# Designing a minibinder for an archaeal CRISPR-associated protein

The target, an archaeal CRISPR-associated protein or one domain of it: MASKVYFTVTGISKWAVINGLWAAIRHKDFLPDKVVIIVTSGHENDAGEIMGWMDTLLKSRGKEAEISKVNLQEDNFAAVGKKISRLIEEEKSSGNEVALDITPGRKAIVSSAILAAREKEADHVFYLYIENLRNAARPYPMIPFHLQHFVDLQKEVWS

The starting binder, 78 residues long: DEEEEEIERYRREAEELLEGLEPFAKDNGPDARKLIKKFRKKADETDDPEELKKLAKKLFKLLAKREDDFLERREEDQ

Structure prediction before any mutation:
């Protein structure tokens, strides 16, 4: 049985990270069996809390998930891309369904992750766009549904 | 200093979650209002970052469990 694996990246906003997963569940019914958080320099303190929030959210939806983190140095974009490529490749070679969420994260890291996800044929590349910047930094249930634009770039845009 | 910034960050997170739970308190009677008031008092009075993290986790869990209540209301307001 194939597992669903969800990759995401830390950034400045912890809300962006958790809301991305929340939206994937709400808009696409993507309930991952495994979450991998790419933690960049300067965000190590946030990672543990984000993992706890994700565990709580997934458990509230009846899902017991393996949640892990991978620490990466932000200043070596080639190394970031290679590491993400290997992680995605390992999951794909295990027969798993792989999603990458690019909602959070700095441009350079996100760019490297996107290239890795396309090269290794991740099944999904999710992006949550929220109209009205005031809503983007709020807990997900406070964000009106009609202001949320959740897209799978891999399946809906690049195909 | 670093510890004071940590306390302030987690207090702000608890306050954001409490704001998100305000409709729950309004719509679910005096027991819900009393519960949210108790959590708000704890958020205001606690200076231990680990206790604030625990409080935020409890608030997040409550918000996640009640998501459908909030989404249904927001659709009606549209």
């Amino acid at each position: 049985m194939a597992s669903k694996v969800y990759f995401t990246v830390t950034g400045i906003s912890k809300w962006a990270v958790i809301n991305g997963l929340w939206a994937a569940i709400r808009h696409k019914d993507f309930l991952p069996d495994k979450v991998v958080i790419i933690v960049t320099s300067g965000h190590e303190n946030d990672a543990g809390e984000i993992m706890g929030w994700m565990d709580t959210l997934l458990k509230s939806r009846g899902k017991e998930a393996e949640i892990s983190k991978v620490n990466l140095q932000e200043d070596n974009f080639a190394a970031v891309g290679k590491k993400i490529s290997r992680l995605i490749e390992e999951e794909k070679s295990s027969g798993n369904e792989v999603a990458l969420d690019i909602t959070p994260g700095r441009k350079a890291i996100v760019s490297s992750a996107i290239l890795a996800a396309r090269e290794k044929e991740a099944d999904h590349v999710f992006y949550l766009y929220i109209e009205n910047l005031r809503n983007a930094a709020r807990p997900y249930p406070m964000i009106p549904f009609h202001l949320q634009h959740f897209v799978d770039l891999q399946k809906e845009v690049w195909s | 200093d670093e510890e004071e910034e940590e306390i302030e960050r987690y207090r702000r997170e608890a306050e954001e979650l409490l704001e998100g739970l305000e409709p729950f308190a309004k719509d679910n009677g005096p027991d819900a209002r009393k519960l949210i008031k108790k959590f708000r008092k704890k958020a205001d009075e606690t200076d231990d970052p680990e206790e604030l993290k625990k409080l935020a986790k409890k608030l997040f869990k409550l918000l996640a469990k009640r998501e459908d209540d909030f989404l249904e209301r927001r659709e009606e307001d549209q």

The target site combines hydrophobic helical residues (W15, I18, W22, W53, L57, P141, M142), loop residue P139, polar T56 and S60, and charged K14, R26, D46, E49 and R61. Binder helices 1 and 3 face it.

All structures and outcomes here are computed, not measured, and real binding may differ. Each step mutates the incumbent, the best design so far. Residues belong to the binder unless marked as the target's.

## Step 1

What does F70->R do to the starting design?

Result: A large predicted loss. F70, in helix 3, rests against target P141, whereas the variant has no reliable binding pose. Losing that ring contact may matter in this particular background.

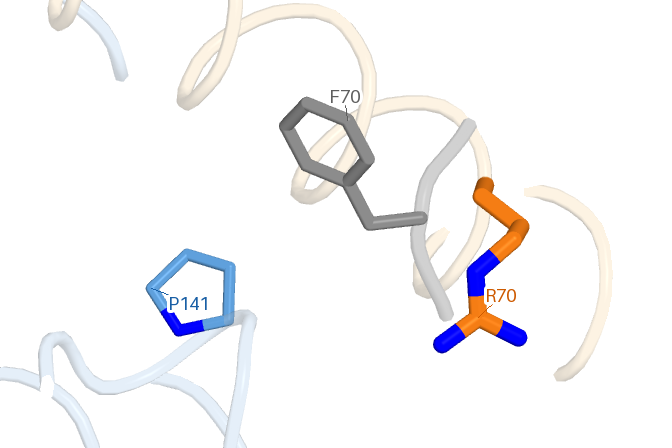
F70->R overlaid on the earlier pose near target P141, with the old side chain gray, the new one orange and target residues blue. Here and below, any dashes link polar atoms that lie close in one sampled model; the text goes by what most predictions agree on, which may be fewer bonds.

## Step 2

How does L17->V/G20->L/L71->M fare?

Result: It is expected to be a far weaker binder. In the incumbent, L17 meets target W15, G20 grazes target M142, and L71 lies against target R26 and F145. Reshaping these spots leaves no convincing complex, though no single mutation can be blamed.

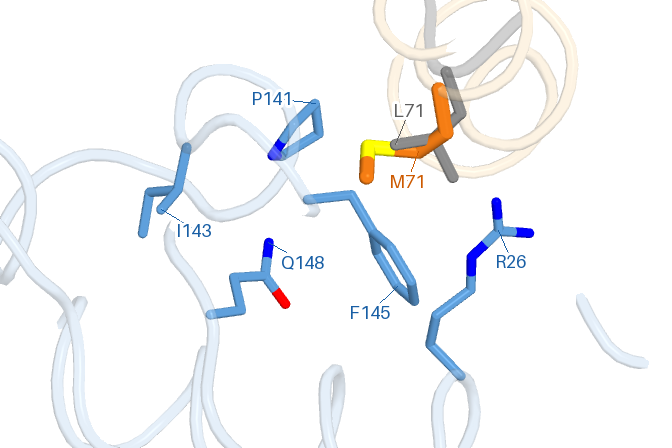
L71->M with target R26, P141 and F145.

## Step 3

What happens with E19->N/K34->R/E67->N?

Result: The combination is predicted to be neutral, so the incumbent stays. N19 keeps target M142 but loses the salt bridge to target R138. N67 retains only packing against target W22, giving up a hydrogen bond, other packing and a salt bridge to target R61. D68 switches from target R26 to R61, perhaps compensating. Position 34 stays off the interface.

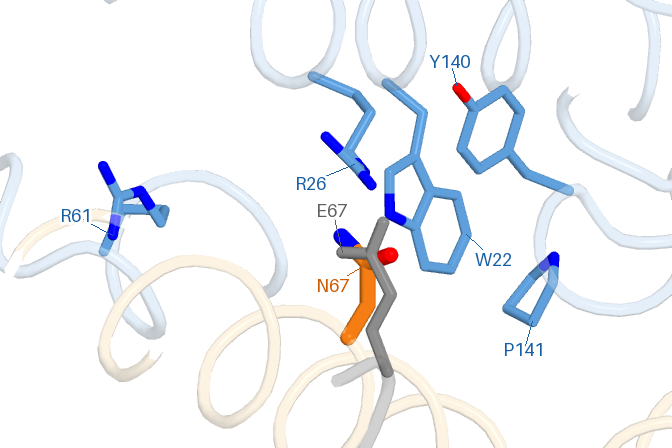
E67->N with target W22, R61, Y140 and P141.

## Step 4

What about K53->L, in helix 3?

Result: This is expected to hurt badly. No dependable pose remains, yet K53 has no stable target contact in the incumbent, so the contacts do not explain the loss.

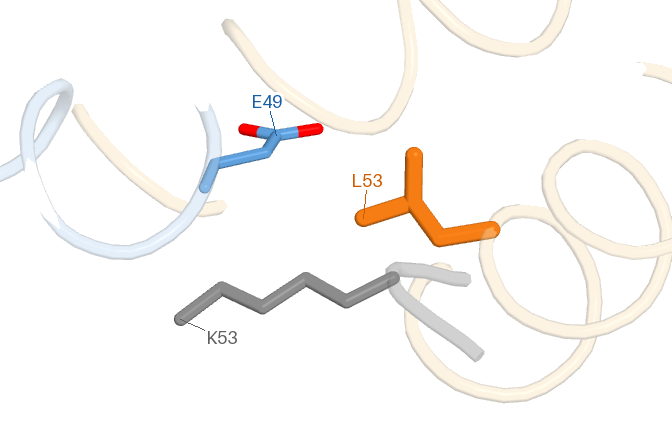
K53->L overlaid on the earlier pose near target E49.

## Step 5

How does Y10->R/K57->G/E76->A compare?

Result: A predicted gain, and all three mutations carry forward. In helix 1, Y10's packing against target E49 becomes an R10 salt bridge, plausibly a better match for an acid despite the nearby positive target K14. G57 now brushes target W53, and position 76 stays clear. E16 also gains a hydrogen bond to target W15, and L63 reaches target W22. The credit cannot be divided.

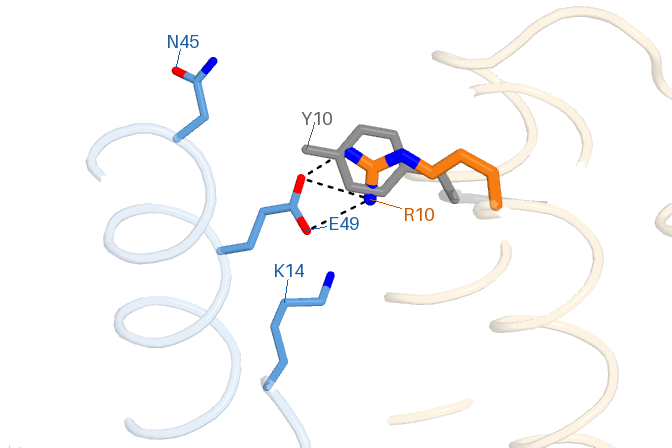
Y10->R with target K14, N45 and E49.

## Step 6

What follows from R10->A/E13->D/F60->Y?

Result: Binding is predicted to diminish sharply, with no credible pose. The mutations remove R10's salt bridge, shorten the acid paired with target K14, and add a hydroxyl to F60, which nestles among target W15, I18, W22, W53, T56 and L57. Any could be responsible.

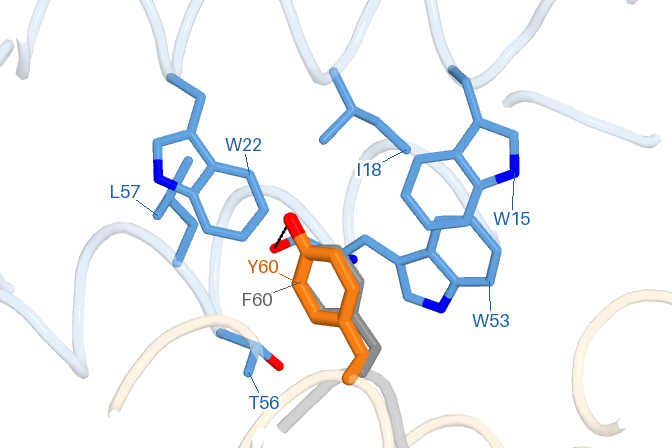
F60->Y with target W15, I18, W22 and W53.

## Step 7

Where does E13->A/E16->L/F70->R lead?

Result: To a large predicted loss. The new side chains cannot form E13's salt bridge to target K14 or E16's hydrogen bond to target W15, and the ring against target P141 is gone. The model cannot place this variant reliably, and the cause is not isolated.

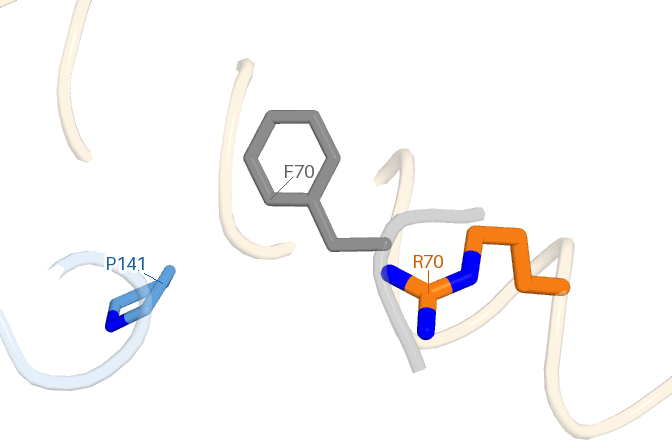
F70->R overlaid on the earlier pose near target P141.

## Step 8

What does P23->L do in helix 1?

Result: It is predicted to be beneficial and joins the incumbent. P23 has no lasting target contact, but L23 packs against target M142, while E19 lets go of that residue and L63 leaves target W22. Leucine probably suits the greasy methionine, and replacing proline may also steady the helix.

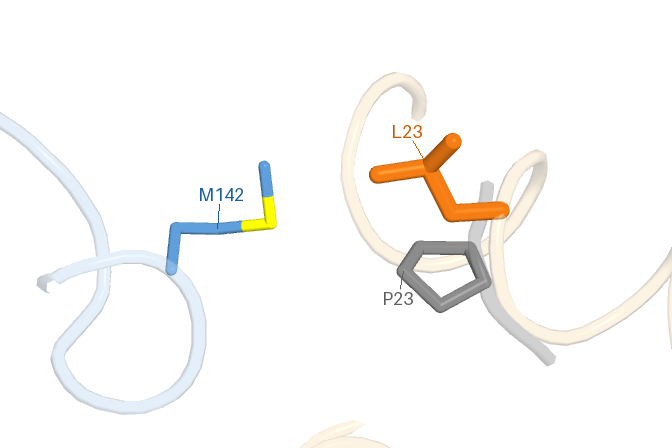
P23->L with target M142.

## Step 9

How does F60->W perform?

Result: It is predicted to be strongly deleterious. W60 keeps most of phenylalanine's neighbors and hydrogen-bonds to the backbone of target W53, but loses target L57. Although R9 gains a salt bridge to target D46, E13, E16 and A64 lose contacts with target tryptophans. The larger ring probably fits poorly and unsettles its surroundings.

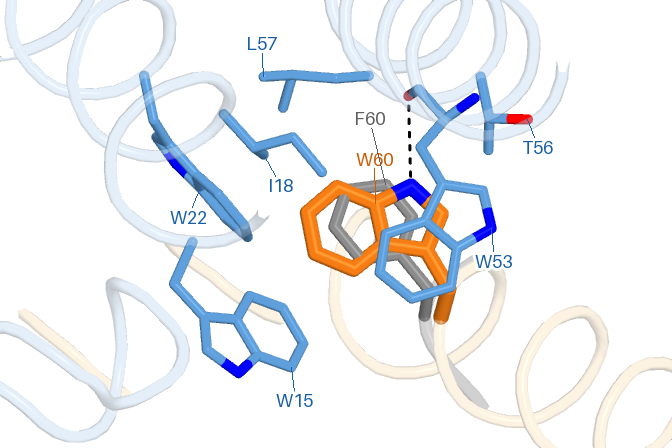
F60->W with target W15, W22, W53 and L57.

## Step 10

What is the effect of L17->F/A64->K/L71->F?

Result: A much weaker binder is expected, and no trustworthy pose emerges. L17 contacts target W15, and L71 target F145. A64 sits against target W22 and L57, with a backbone hydrogen bond to target R61. All three grow, so crowding is plausible, as is repulsion between K64 and target R61.

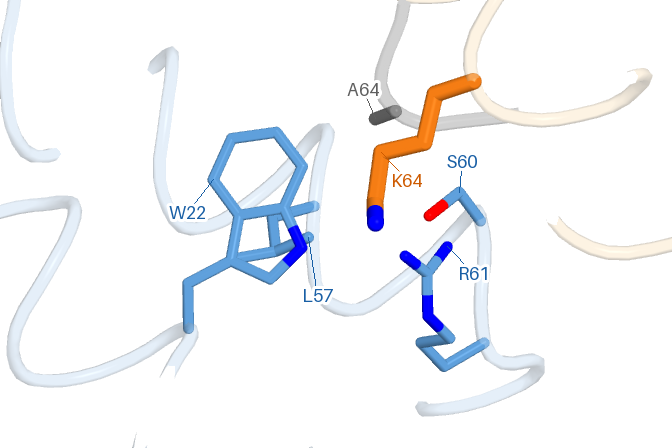
A64->K overlaid on the earlier pose near target W22, L57 and R61.

## Step 11

And L23->R/A64->D/D68->E?

Result: A steep predicted loss, without a settled pose. Charges replace the nonpolar side chains facing target M142, W22 and L57, which may be costly to bury. The acid paired with target R26 also lengthens, so the cause remains uncertain.

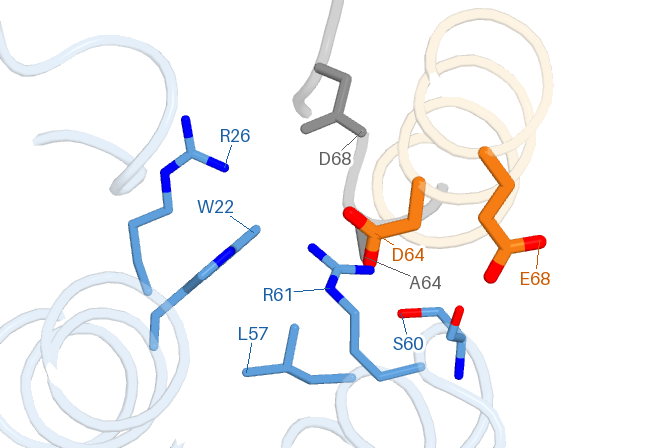
A64->D/D68->E overlaid on the earlier pose near target W22, R26 and R61.

## Step 12

What comes of K53->H/F60->Y/R74->P?

Result: The set is expected to hurt greatly and yields no reliable complex. In this incumbent, K53 touches target E49, and R74 hydrogen-bonds to the backbone of target Y140, P141 and I143. Proline cannot supply those bonds and may bend helix 3, while Y60 brings a hydroxyl into hydrophobic surroundings.

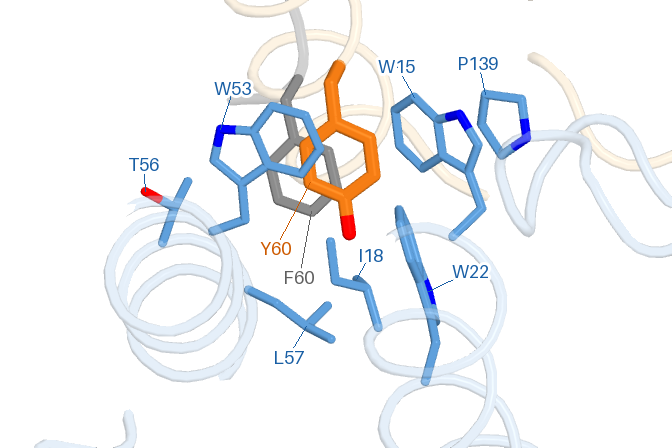
F60->Y with target W15, W22, W53 and L57.

## Step 13

How does E8->R/A64->V/F70->R turn out?

Result: It is predicted to boost binding and becomes the incumbent. V64 keeps target W22 and L57, perhaps filling the space better, though the backbone hydrogen bond to target R61 goes. R70 only skims target P141, and position 8 makes no stable contact.

Elsewhere, R9 pairs with target D46, E19 regains target M142, and L23 reaches target P141. F60 loses target L57, L63 loses target P139, and E67 loses its hydrogen bond to target W22. L23 may cover for the missing F70 ring, which would explain why R70 is tolerated here, unlike in step 1.

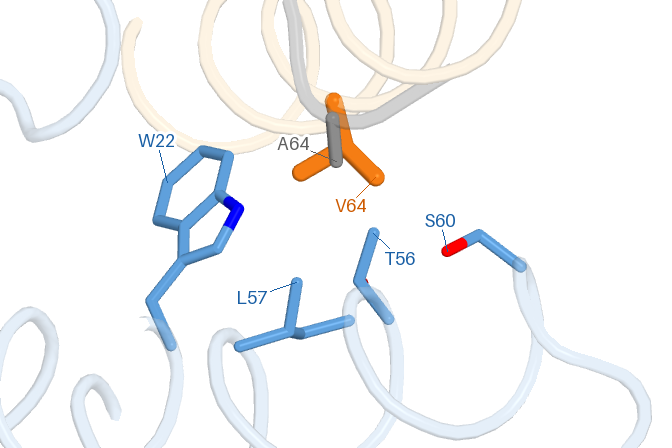
A64->V with target W22, T56, L57 and S60.

## Step 14

What does L17->I/F60->N/K61->Q bring?

Result: A large predicted loss, with no convincing pose. Small, polar N60 probably cannot fill the ring's place among the target tryptophans. However, the side chains meeting target W15 and W53 (L17) and target T56 (K61) change too.

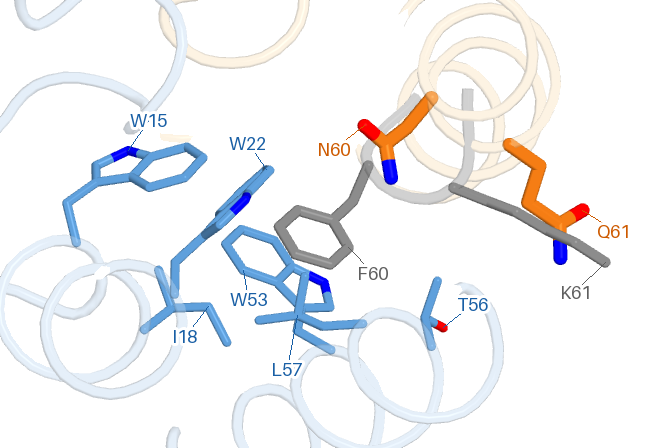
F60->N/K61->Q overlaid on the earlier pose near target W15, W22, W53 and T56.

## Step 15

What happens with E16->V/K61->R/E67->K?

Result: It is expected to be a weaker binder. V16 trades the hydrogen bond to target W15 for packing against it and target P139. R61 still touches target T56. K67 loses E67's hold on target W22 and P141, possibly repelled by nearby target arginines. The pose shifts, making some new contacts but separating F60 from target W15 and R9 from target D46.

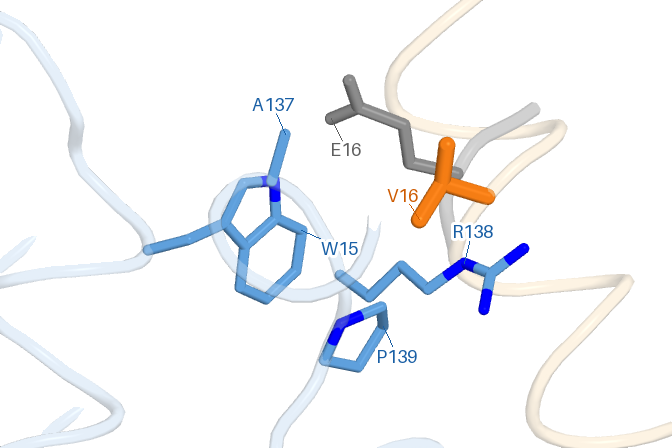
E16->V with target W15 and P139.

## Step 16

How does E13->N/K53->N/F60->Y fare?

Result: It is predicted to be severely deleterious, leaving no dependable pose. The asparagines remove charges facing target K14 and E49. Tyrosine at 60 again accompanies a loss, though it is never tested alone.

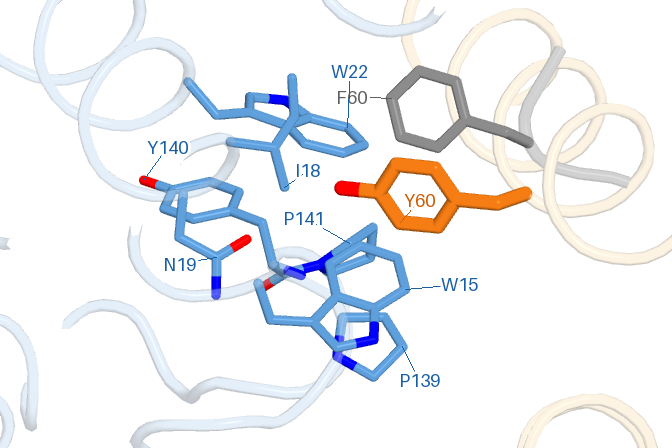
F60->Y overlaid on the earlier pose near target W15, I18 and W22.

## The final design

The best design comes from step 13 and carries E8->R/Y10->R/P23->L/K57->G/A64->V/F70->R/E76->A. It has a confidently modelled interface and a large predicted gain over the start.

Its sequence: DEEEEEIRRRRREAEELLEGLELFAKDNGPDARKLIKKFRKKADETDDPEELKKLAGKLFKLLVKREDDRLERREADQ

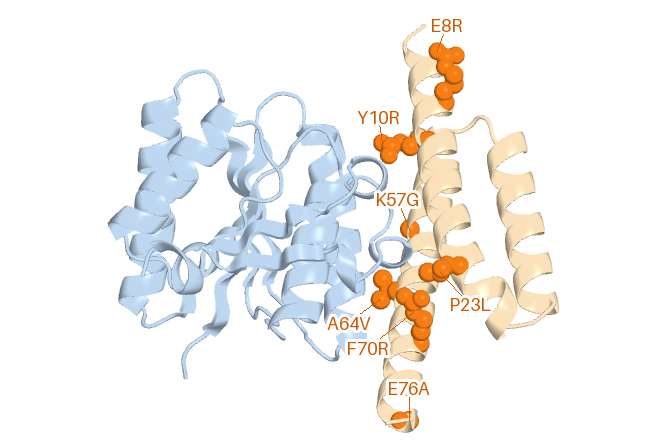
The final complex, with the target pale blue, the binder pale orange and mutated side chains as orange spheres.

## What this target wants

The predictions favor phenylalanine at 60, set among target W15, I18, W22 and W53 and flanked by nonpolar L17, L63 and a compact residue such as valine at 64. They also favor hydrophobic cover for target P141 and M142, with leucine at 23 the only mutation predicted to help on its own.

Around this core, the preferred design matches charges: R9 with target D46, R10 and K53 with target E49, E13 with target K14, and D68 with target R61. E16 hydrogen-bonds to target W15, and E67 packs against target W22 and P141.

The predictions argue most directly against tryptophan at 60, leucine at 53, and arginine at 70 in the starting background. Tyrosine or asparagine at 60, charges at 23 or 64, and lysine at 67 also look unfavorable, but only on evidence from combined mutations.